# A minibinder at the strand edge and helical flank of a universal stress protein

The binder covers a largely hydrophobic surface on a universal stress protein from unclassified Betaproteobacteria. The target's last β-strand runs through this surface, with the amino terminus and a helix on one side and a second helix and its adjoining loops on the other.

Target sequence: MFKSIIVPVDGGKLSLKALKYASKLAAAHDAKLTVMTALPEFPNMVGGDGYMVAPLSTKQWDSMLKKRSDAIKATVTKQLEDAPYEFTSVTSDRPYDAIITIAKKRKCDLIVMASHGRRGLSAILLGSETTKVLTHSSIPVLVYR

Starting binder, 63 residues: PKLILPHNLPLQVLENVGVPGVRVGRVLGRNALVSDDEEAMKEALLRYAKLAEEYEARKAAQQ

Backbone model:
């Protein structure tokens, strides 16, 4: 029996389908369900004569991320209805590493994730982040295509 | 949907899952359980979790 399942979501249709399936697995295994999302870090700025100016302040960026996280969490709650879960968000430019790090911290024994993110093409087998999770994960990864 | 579970378990262990509609294939150089049937894969994952636990117990006893 799996005991602790983690599901990364990006708000896309495929990730929500993967989440619904993982909720059914969690019920069948009597497992804890962790739902997580990785949010982008603030864009780099280069000072001096060659600087790039970020389009937003750090406060505006953080506010935008909070709105995005809240919207994703609301969608997750709607998708899962009464099924229990724990939600967390993390800021990282390396989503695969964030997924593996949280899975380790929470002692997860299964990762369930979509084959590609919300901007991926359904014609491809695996998106880059899913491939990276498969390559670097020490625990089983169930891919939903 | 197509459901794929790659893992490092030996092929012979994965073949013992034995759920109709679930087959063993290869993904990224690893053996994998593959199915187009969500219910078949759910049953297969119950069997897989038991077999993986047994395999890890035998491996630990080899110390």
């Amino acid at each position: 029996m799996f005991k602790s399942i983690i599901v990364p979501v990006d708000g896309g249709k495929l990730s929500l389908k993967a989440l619904k399936y993982a909720s059914k697995l969690a019920a069948a295994h009597d497992a804890k369900l962790t739902v997580m999302t990785a949010l982008p870090e603030f864009p780099n700025m280069v000072g001096g004569d060659g600087y790039m100016v970020a389009p937003l302040s750090t406060k505006q960026w953080d506010s935008m991320l909070k709105k995005r996280s809240d919207a994703i969490k609301a969608t997750v709650t709607k998708q899962l209805e009464d099924a229990p879960y724990e939600f967390t968000s993390v800021t990282s430019d390396r989503p695969y590493d964030a997924i593996i790090t949280i899975a380790k911290k929470r002692k997860c024994d299964l990762i369930v994730m979509a084959s590609h993110g919300r901007r991926g093409l359904s014609a491809i087998l695996l998106g880059s982040e899913t491939t990276k999770v498969l390559t670097h994960s020490s625990i089983p990864v169930l891919v939903y295509r | 949907p197509k459901l794929i579970l790659p893992h490092n378990l030996p092929l012979q262990v994965l073949e013992n899952v034995g759920v109709p509609g679930v087959r063993v294939g290869r993904v990224l150089g690893r053996n994998a359980l593959v199915s187009d049937d969500e219910e078949a894969m759910k049953e297969a994952l119950l069997r897989y979790a038991k077999l993986a636990e047994e395999y890890e117990a035998r491996k630990a006893a080899q110390q």

All structures and binding effects described here are computed, and none has been measured. The binder's first strand lies near the target's last strand, while its second helix covers target residues Met1, Phe2, Tyr21 and Leu25. Each variant makes one mutation in the best design so far, initially the starting binder. Below, three-letter residue names belong to the target unless assigned to the binder.

## The helix center and the neighboring strand

The first mutation changes leucine 45 to phenylalanine in the binder's second helix, where the leucine rests against Phe2, Leu25 and Leu142. Once it is in the sequence, affinity is predicted to be lower. The ring touches Phe2 and Pro140, and the binder shifts, gaining contacts with Val143 and Ser137 but losing the hydrogen bonds made by its own Glu38. The ring is probably too bulky for the leucine's site.

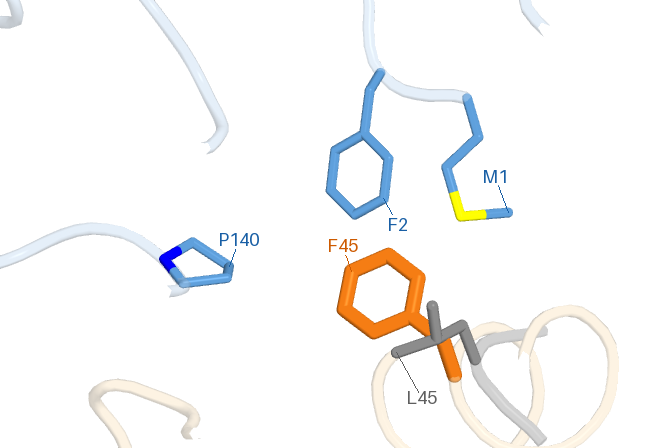
Leucine 45 to phenylalanine near Met1, Phe2 and Pro140, overlaid in the new pose, with the old side chain gray, the new one orange and target residues blue. Each close-up shows one of several predicted models, with close polar atoms joined by dashes; the description keeps to bonds found in a majority of the models.

Changing leucine 45 to asparagine offers the same hydrophobic patch a small amide. With this mutation, the binder likely ranks far below the best design so far. No reliable bound arrangement emerges, plausibly because the amide would shed water without finding hydrogen-bond partners.

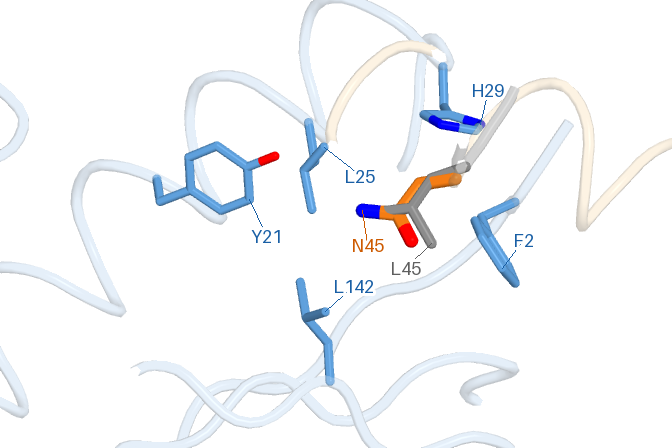
Leucine 45 to asparagine, superimposed on the earlier pose beside Phe2, Leu25 and Leu142.

In the binder's first strand, isoleucine 4 to glutamine replaces a residue that only grazes Val141 and Val143. Predicted affinity drops sharply, and the binder cannot be placed with confidence. Such light contacts do not explain the loss, although the β-branched isoleucine may support the binder's own strand.

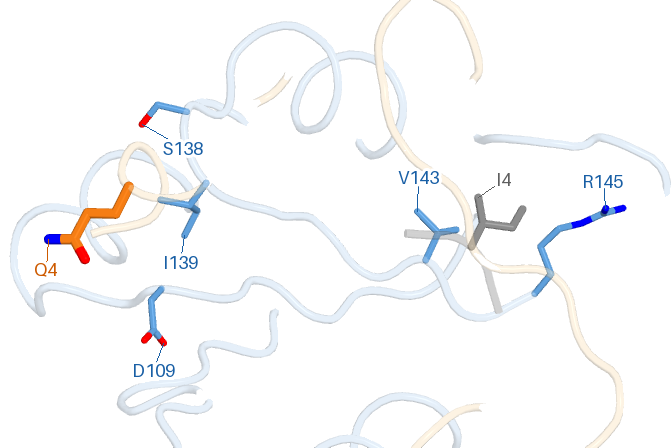
Isoleucine 4 to glutamine, superimposed on the earlier pose near Ile139, Val143 and Arg145.

Tyrosine 48 to proline alters a helical residue that lies against Phe2 and Pro140. The modelled interface is likely much worse than that of the best design so far. Proline makes no lasting target contact, and binder Ala49 loses Met1. Removing the ring and distorting the helix may both contribute.

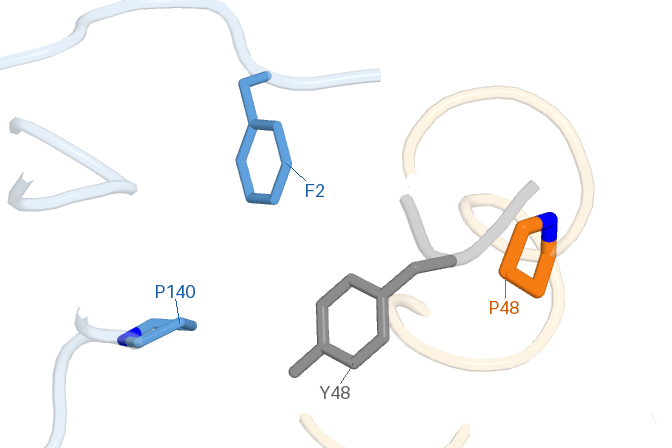
Tyrosine 48 to proline, with Phe2 and Pro140.

Leucine 3 to histidine changes a strand residue in contact with Leu142. With histidine in place, affinity is expected to be far lower. The complex has no dependable geometry, which suggests that a polar ring suits this nonpolar site poorly.

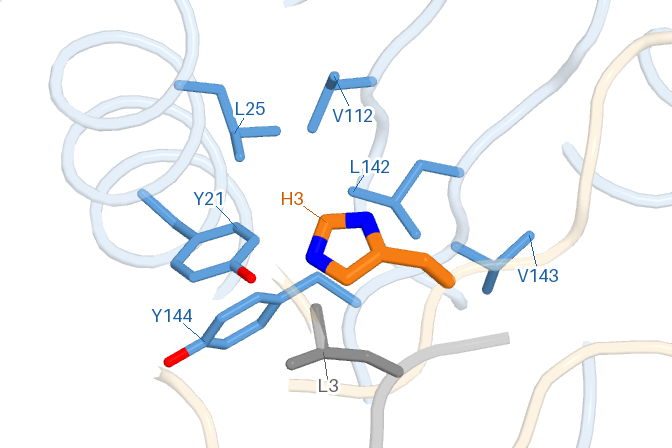
Leucine 3 to histidine, superimposed on the earlier pose near Tyr21, Leu142 and Tyr144.

## The helix face from Tyr21 to His29

Glutamate 38 to valine replaces a residue that lies against Tyr21 and Tyr144, hydrogen bonding to the first through its backbone and the second through its side chain. This variant is predicted to rank below the best design so far. Valine preserves the Tyr21 interactions but loses Tyr144, probably because it is too short to span both rings.

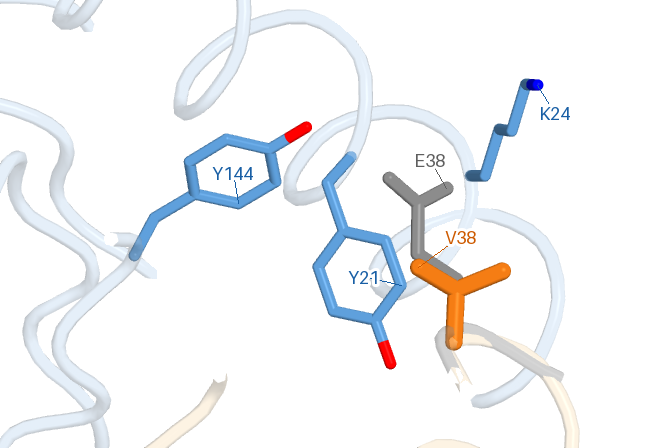
Glutamate 38 to valine, with Tyr21, Lys24 and Tyr144.

One helical turn along, lysine 42 to proline changes a residue that touches Leu25 and forms a backbone hydrogen bond to Tyr21. Predicted affinity goes down. Proline contacts both residues, but the hydrogen bond disappears, and its ring may strain the helix.

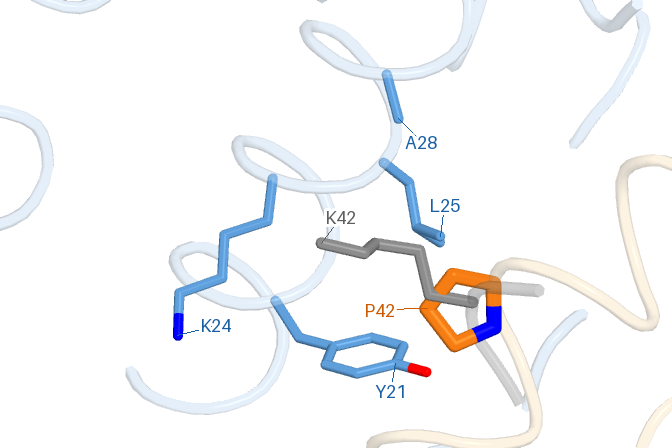
Lysine 42 to proline, with Tyr21, Leu25 and Ala28.

Methionine 41 to phenylalanine enlarges a side chain that just brushes Tyr21 and Leu142. The computed interface is about as favorable as before. The ring settles against Leu142, but this added contact apparently brings no net benefit, and methionine is retained.

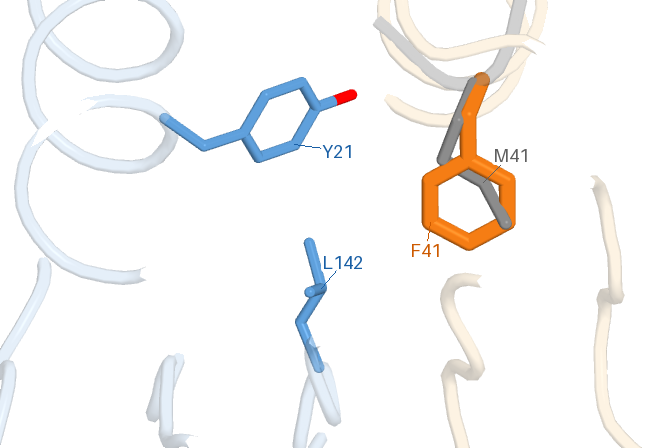
Methionine 41 to phenylalanine, with Tyr21 and Leu142.

Glutamate 38 to methionine puts a flexible, nonpolar chain at the position spanning Tyr21 and Tyr144. Once it is present, modelled affinity is lower. Methionine contacts Tyr21, Leu25 and Leu142 and makes neither original hydrogen bond. As with valine, leaving Tyr144 is a likely cost.

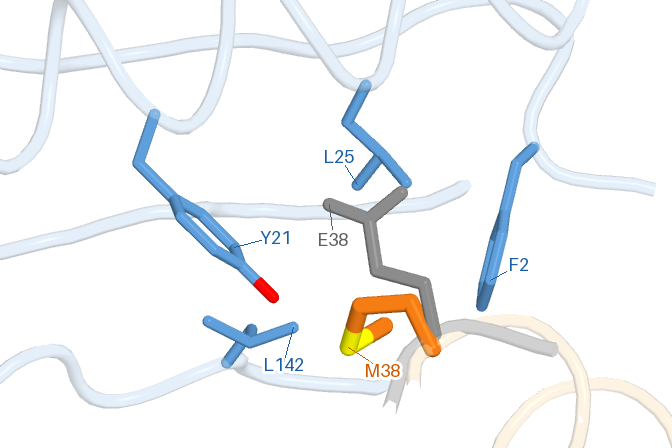
Glutamate 38 to methionine, overlaid in the new pose with Tyr21, Leu25 and Leu142.

Lysine 42 to aspartate reverses the charge of the residue beside Tyr21 and Leu25. The binder is predicted to rank alongside the best design so far. Aspartate forms a salt bridge with Lys24 and both touches and hydrogen bonds to Tyr21. These gains may be offset by the loss of its Leu25 contact and of the backbone bond from binder Glu38 to Tyr21.

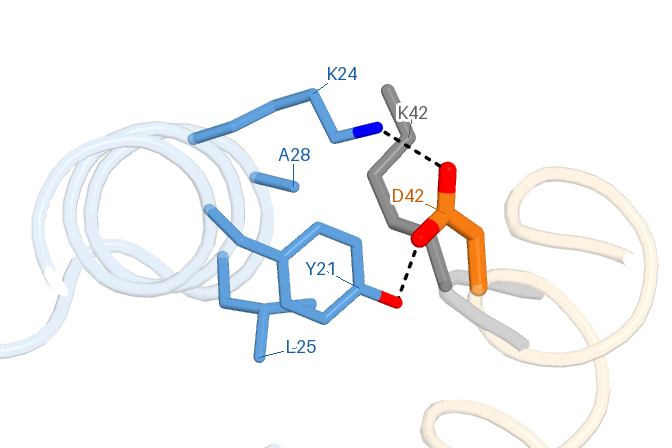
Lysine 42 to aspartate, with Tyr21, Lys24 and Leu25.

Leucine 45 to lysine brings a charge to the contact with Phe2, Leu25 and Leu142. Predicted affinity falls steeply. No convincing binding mode is found, consistent with the cost of burying an unpaired charge among hydrophobic side chains.

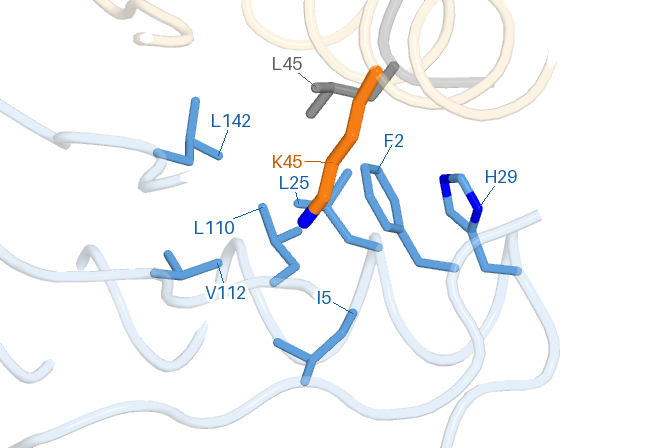
Leucine 45 to lysine, superimposed on the earlier pose among Phe2, Leu25 and Leu142.

Leucine 45 to glutamine presents that same patch with a neutral amide longer than asparagine. The modelled interface is likely worse than that of the best design so far. Glutamine only skims Met1 and Phe2, and the binder moves. Its Leu3 reaches Phe2 and its Arg30 bonds to the backbone of Ser137 and Ser138, while its Pro1 leaves Tyr144 and its Glu38 loses its hydrogen bonds. Together, the substitutions at position 45 suggest that both leucine's shape and its hydrophobicity matter.

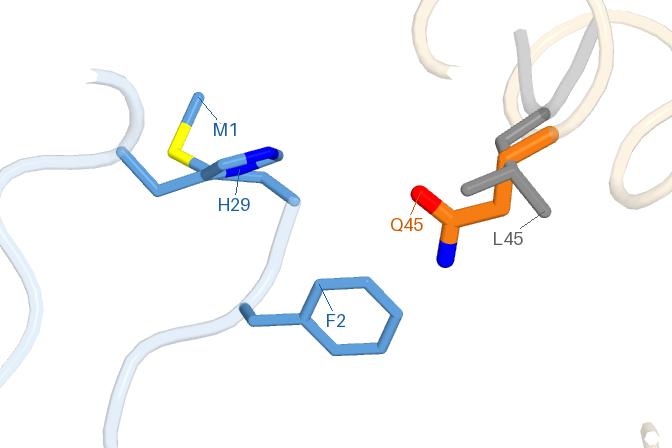
Leucine 45 to glutamine, overlaid in the new pose with Met1, Phe2 and His29.

Glutamate 38 to histidine introduces a ring where the acid meets Tyr21 and Tyr144. With this change, affinity is expected to be about the same. Histidine touches both tyrosines and keeps the backbone bond to Tyr21. Nearby, binder Lys42 gains packing against Tyr21 and binder Pro1 loses Tyr144. Comparison with valine and methionine suggests that contact with Tyr144 matters more at position 38 than a hydrogen bond to it.

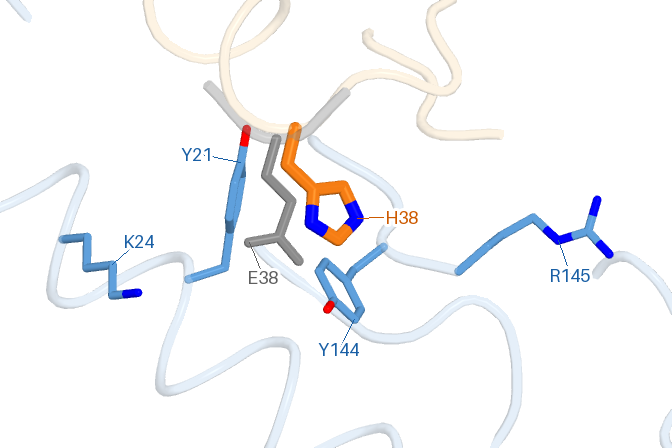
Glutamate 38 to histidine, with Tyr21 and Tyr144.

Leucine 46 to lysine changes the helical residue resting on Met1 and His29. The variant likely ranks level with the best design so far. Lysine keeps both contacts, presumably through its aliphatic stem while its charge stays in water, an option that position 45 appears to lack.

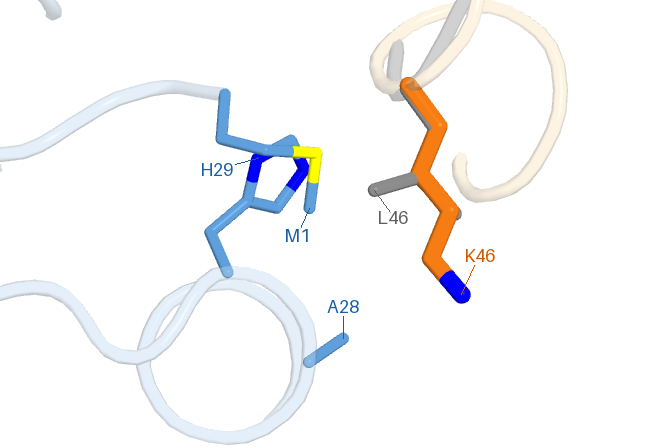
Leucine 46 to lysine, with Met1, Ala28 and His29.

## The strand edge from Pro140 to Arg145

Leucine 5 to asparagine, still made in the starting sequence, replaces a strand residue that leans on Pro140. Predicted affinity stays about the same. Asparagine only brushes Pro140 and Val141, but binder Leu3 gains a backbone hydrogen bond with Val143, and binder Pro1 and Lys2 now meet Arg145 and Tyr144, respectively. This adjustment may compensate for the reduced packing.

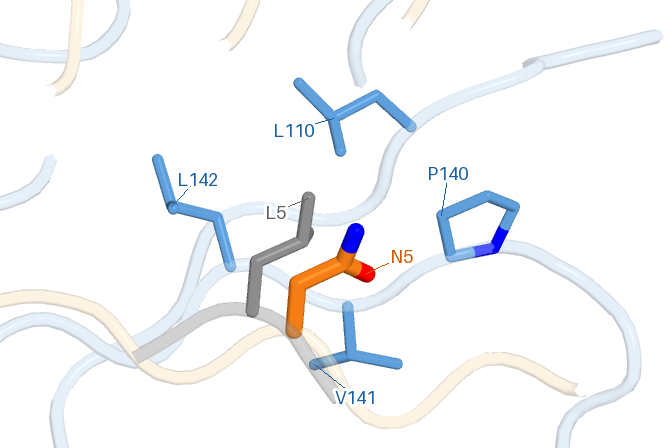
Leucine 5 to asparagine, with Pro140, Val141 and Leu142.

Lysine 2 to tyrosine changes a strand residue whose positive charge sits near Arg145. The computed interface is likely on a par with that of the best design so far. Tyrosine lies against Arg145 and pairs its backbone with Val143, while binder Arg30 loses its hydrogen bond to the Leu134 backbone. The gains and loss may cancel.

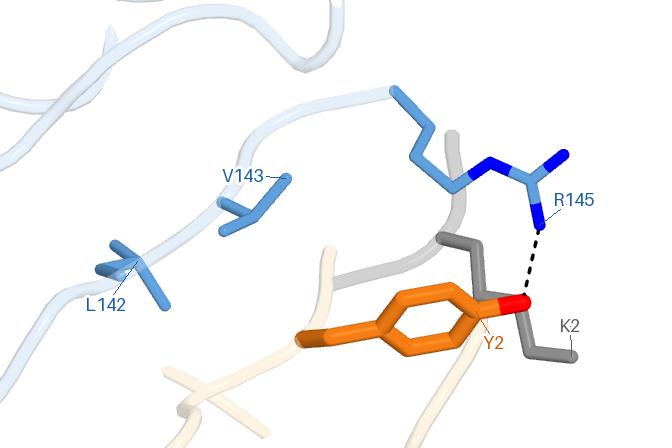
Lysine 2 to tyrosine, overlaid in the new pose with Val143 and Arg145.

Proline 1 to leucine alters the binder's terminal residue, which touches Tyr144. Once leucine is in the sequence, predicted affinity is essentially unchanged. It reaches Tyr21 and Leu142 as well as Tyr144, so the contacts alone do not explain the lack of benefit.

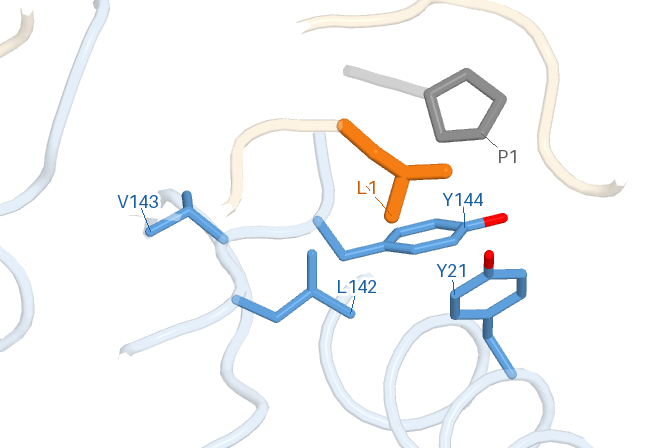
Proline 1 to leucine, overlaid in the new pose with Tyr21, Leu142 and Tyr144.

Proline 6 to isoleucine changes the end of the binder's first strand, where proline makes only glancing contact with Pro140. With this mutation, the binder is predicted to rank above the best design so far, and the change is carried forward. Isoleucine rests against Leu134 and forms a backbone hydrogen bond with Val141. Unlike proline, it has an amide hydrogen and favors strand geometry, which probably helps the two strands pair.

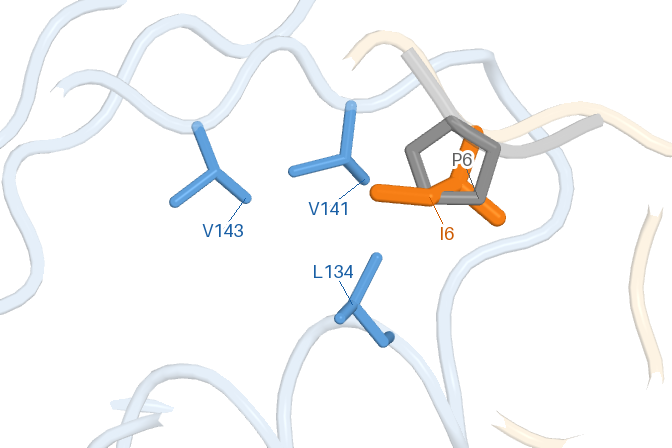
Proline 6 to isoleucine, with Leu134, Val141 and Val143.

In that background, leucine 5 to phenylalanine enlarges a side chain that now contacts Leu142. Predicted affinity goes up, and this mutation is also kept. The ring sits among Phe2, Leu110, Pro140 and Leu142, probably filling a hydrophobic hollow that neither leucine nor asparagine spans. Its neighbors adjust: binder Ile6 moves its packing from Leu134 to Val141, binder His7 leaves Pro140 to touch Leu134 and bond to its backbone, and binder Leu45 gives up Phe2.

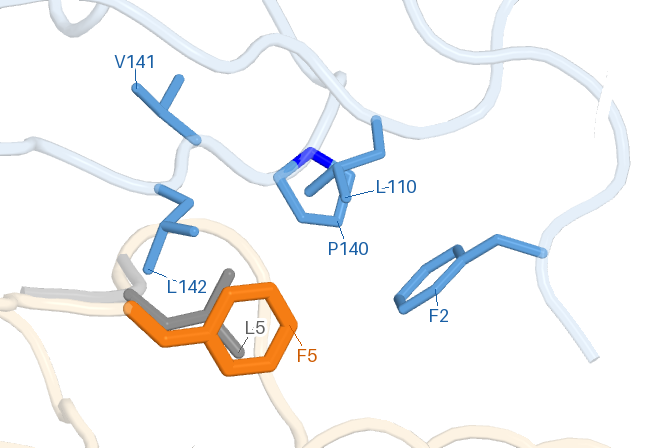
Leucine 5 to phenylalanine, with Phe2, Leu110, Pro140 and Leu142.

## The interface as a whole

The best design overall combines proline 6 to isoleucine with leucine 5 to phenylalanine. It is predicted to bind far better than the starting design, and its interface is modelled with confidence.

Final sequence: PKLIFIHNLPLQVLENVGVPGVRVGRVLGRNALVSDDEEAMKEALLRYAKLAEEYEARKAAQQ

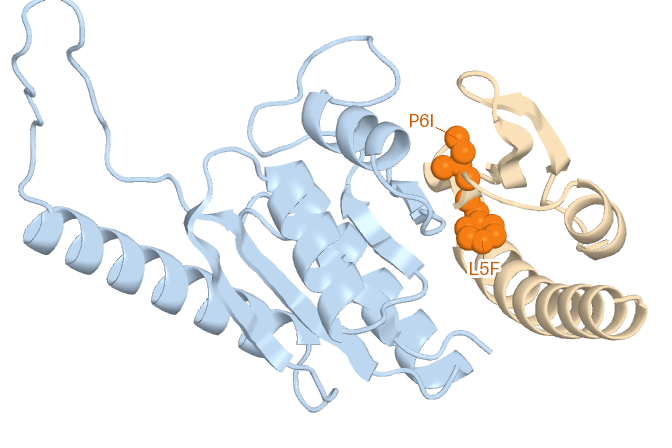
The final complex, with the target pale blue, the binder pale orange and the mutated binder side chains Phe5 and Ile6 as orange spheres.

The predictions favor a binder that pairs with the target's last strand and covers the hydrophobic surface beside it. Binder positions 2, 4 and 6 make backbone hydrogen bonds with Arg145, Val143 and Val141, respectively. Along this strand, the preferred side chains are leucine at 3, isoleucine at 4 and 6, and an aromatic ring at 5. Binder His7, Asn8 and Arg30 add hydrogen bonds to the target backbone between Leu134 and Ser138.

On the binder's helix, the predictions favor leucine at 45, tyrosine at 48 and a residue at 38 that reaches both Tyr21 and Tyr144, such as glutamate or histidine. Positions 1, 2, 41 and 46 tolerate the alternatives tried, and 42 accepts either charge. The changes to avoid are polar, charged or bulkier residues at 45, polar replacements at 3 and 4, and proline at 6, 42 or 48.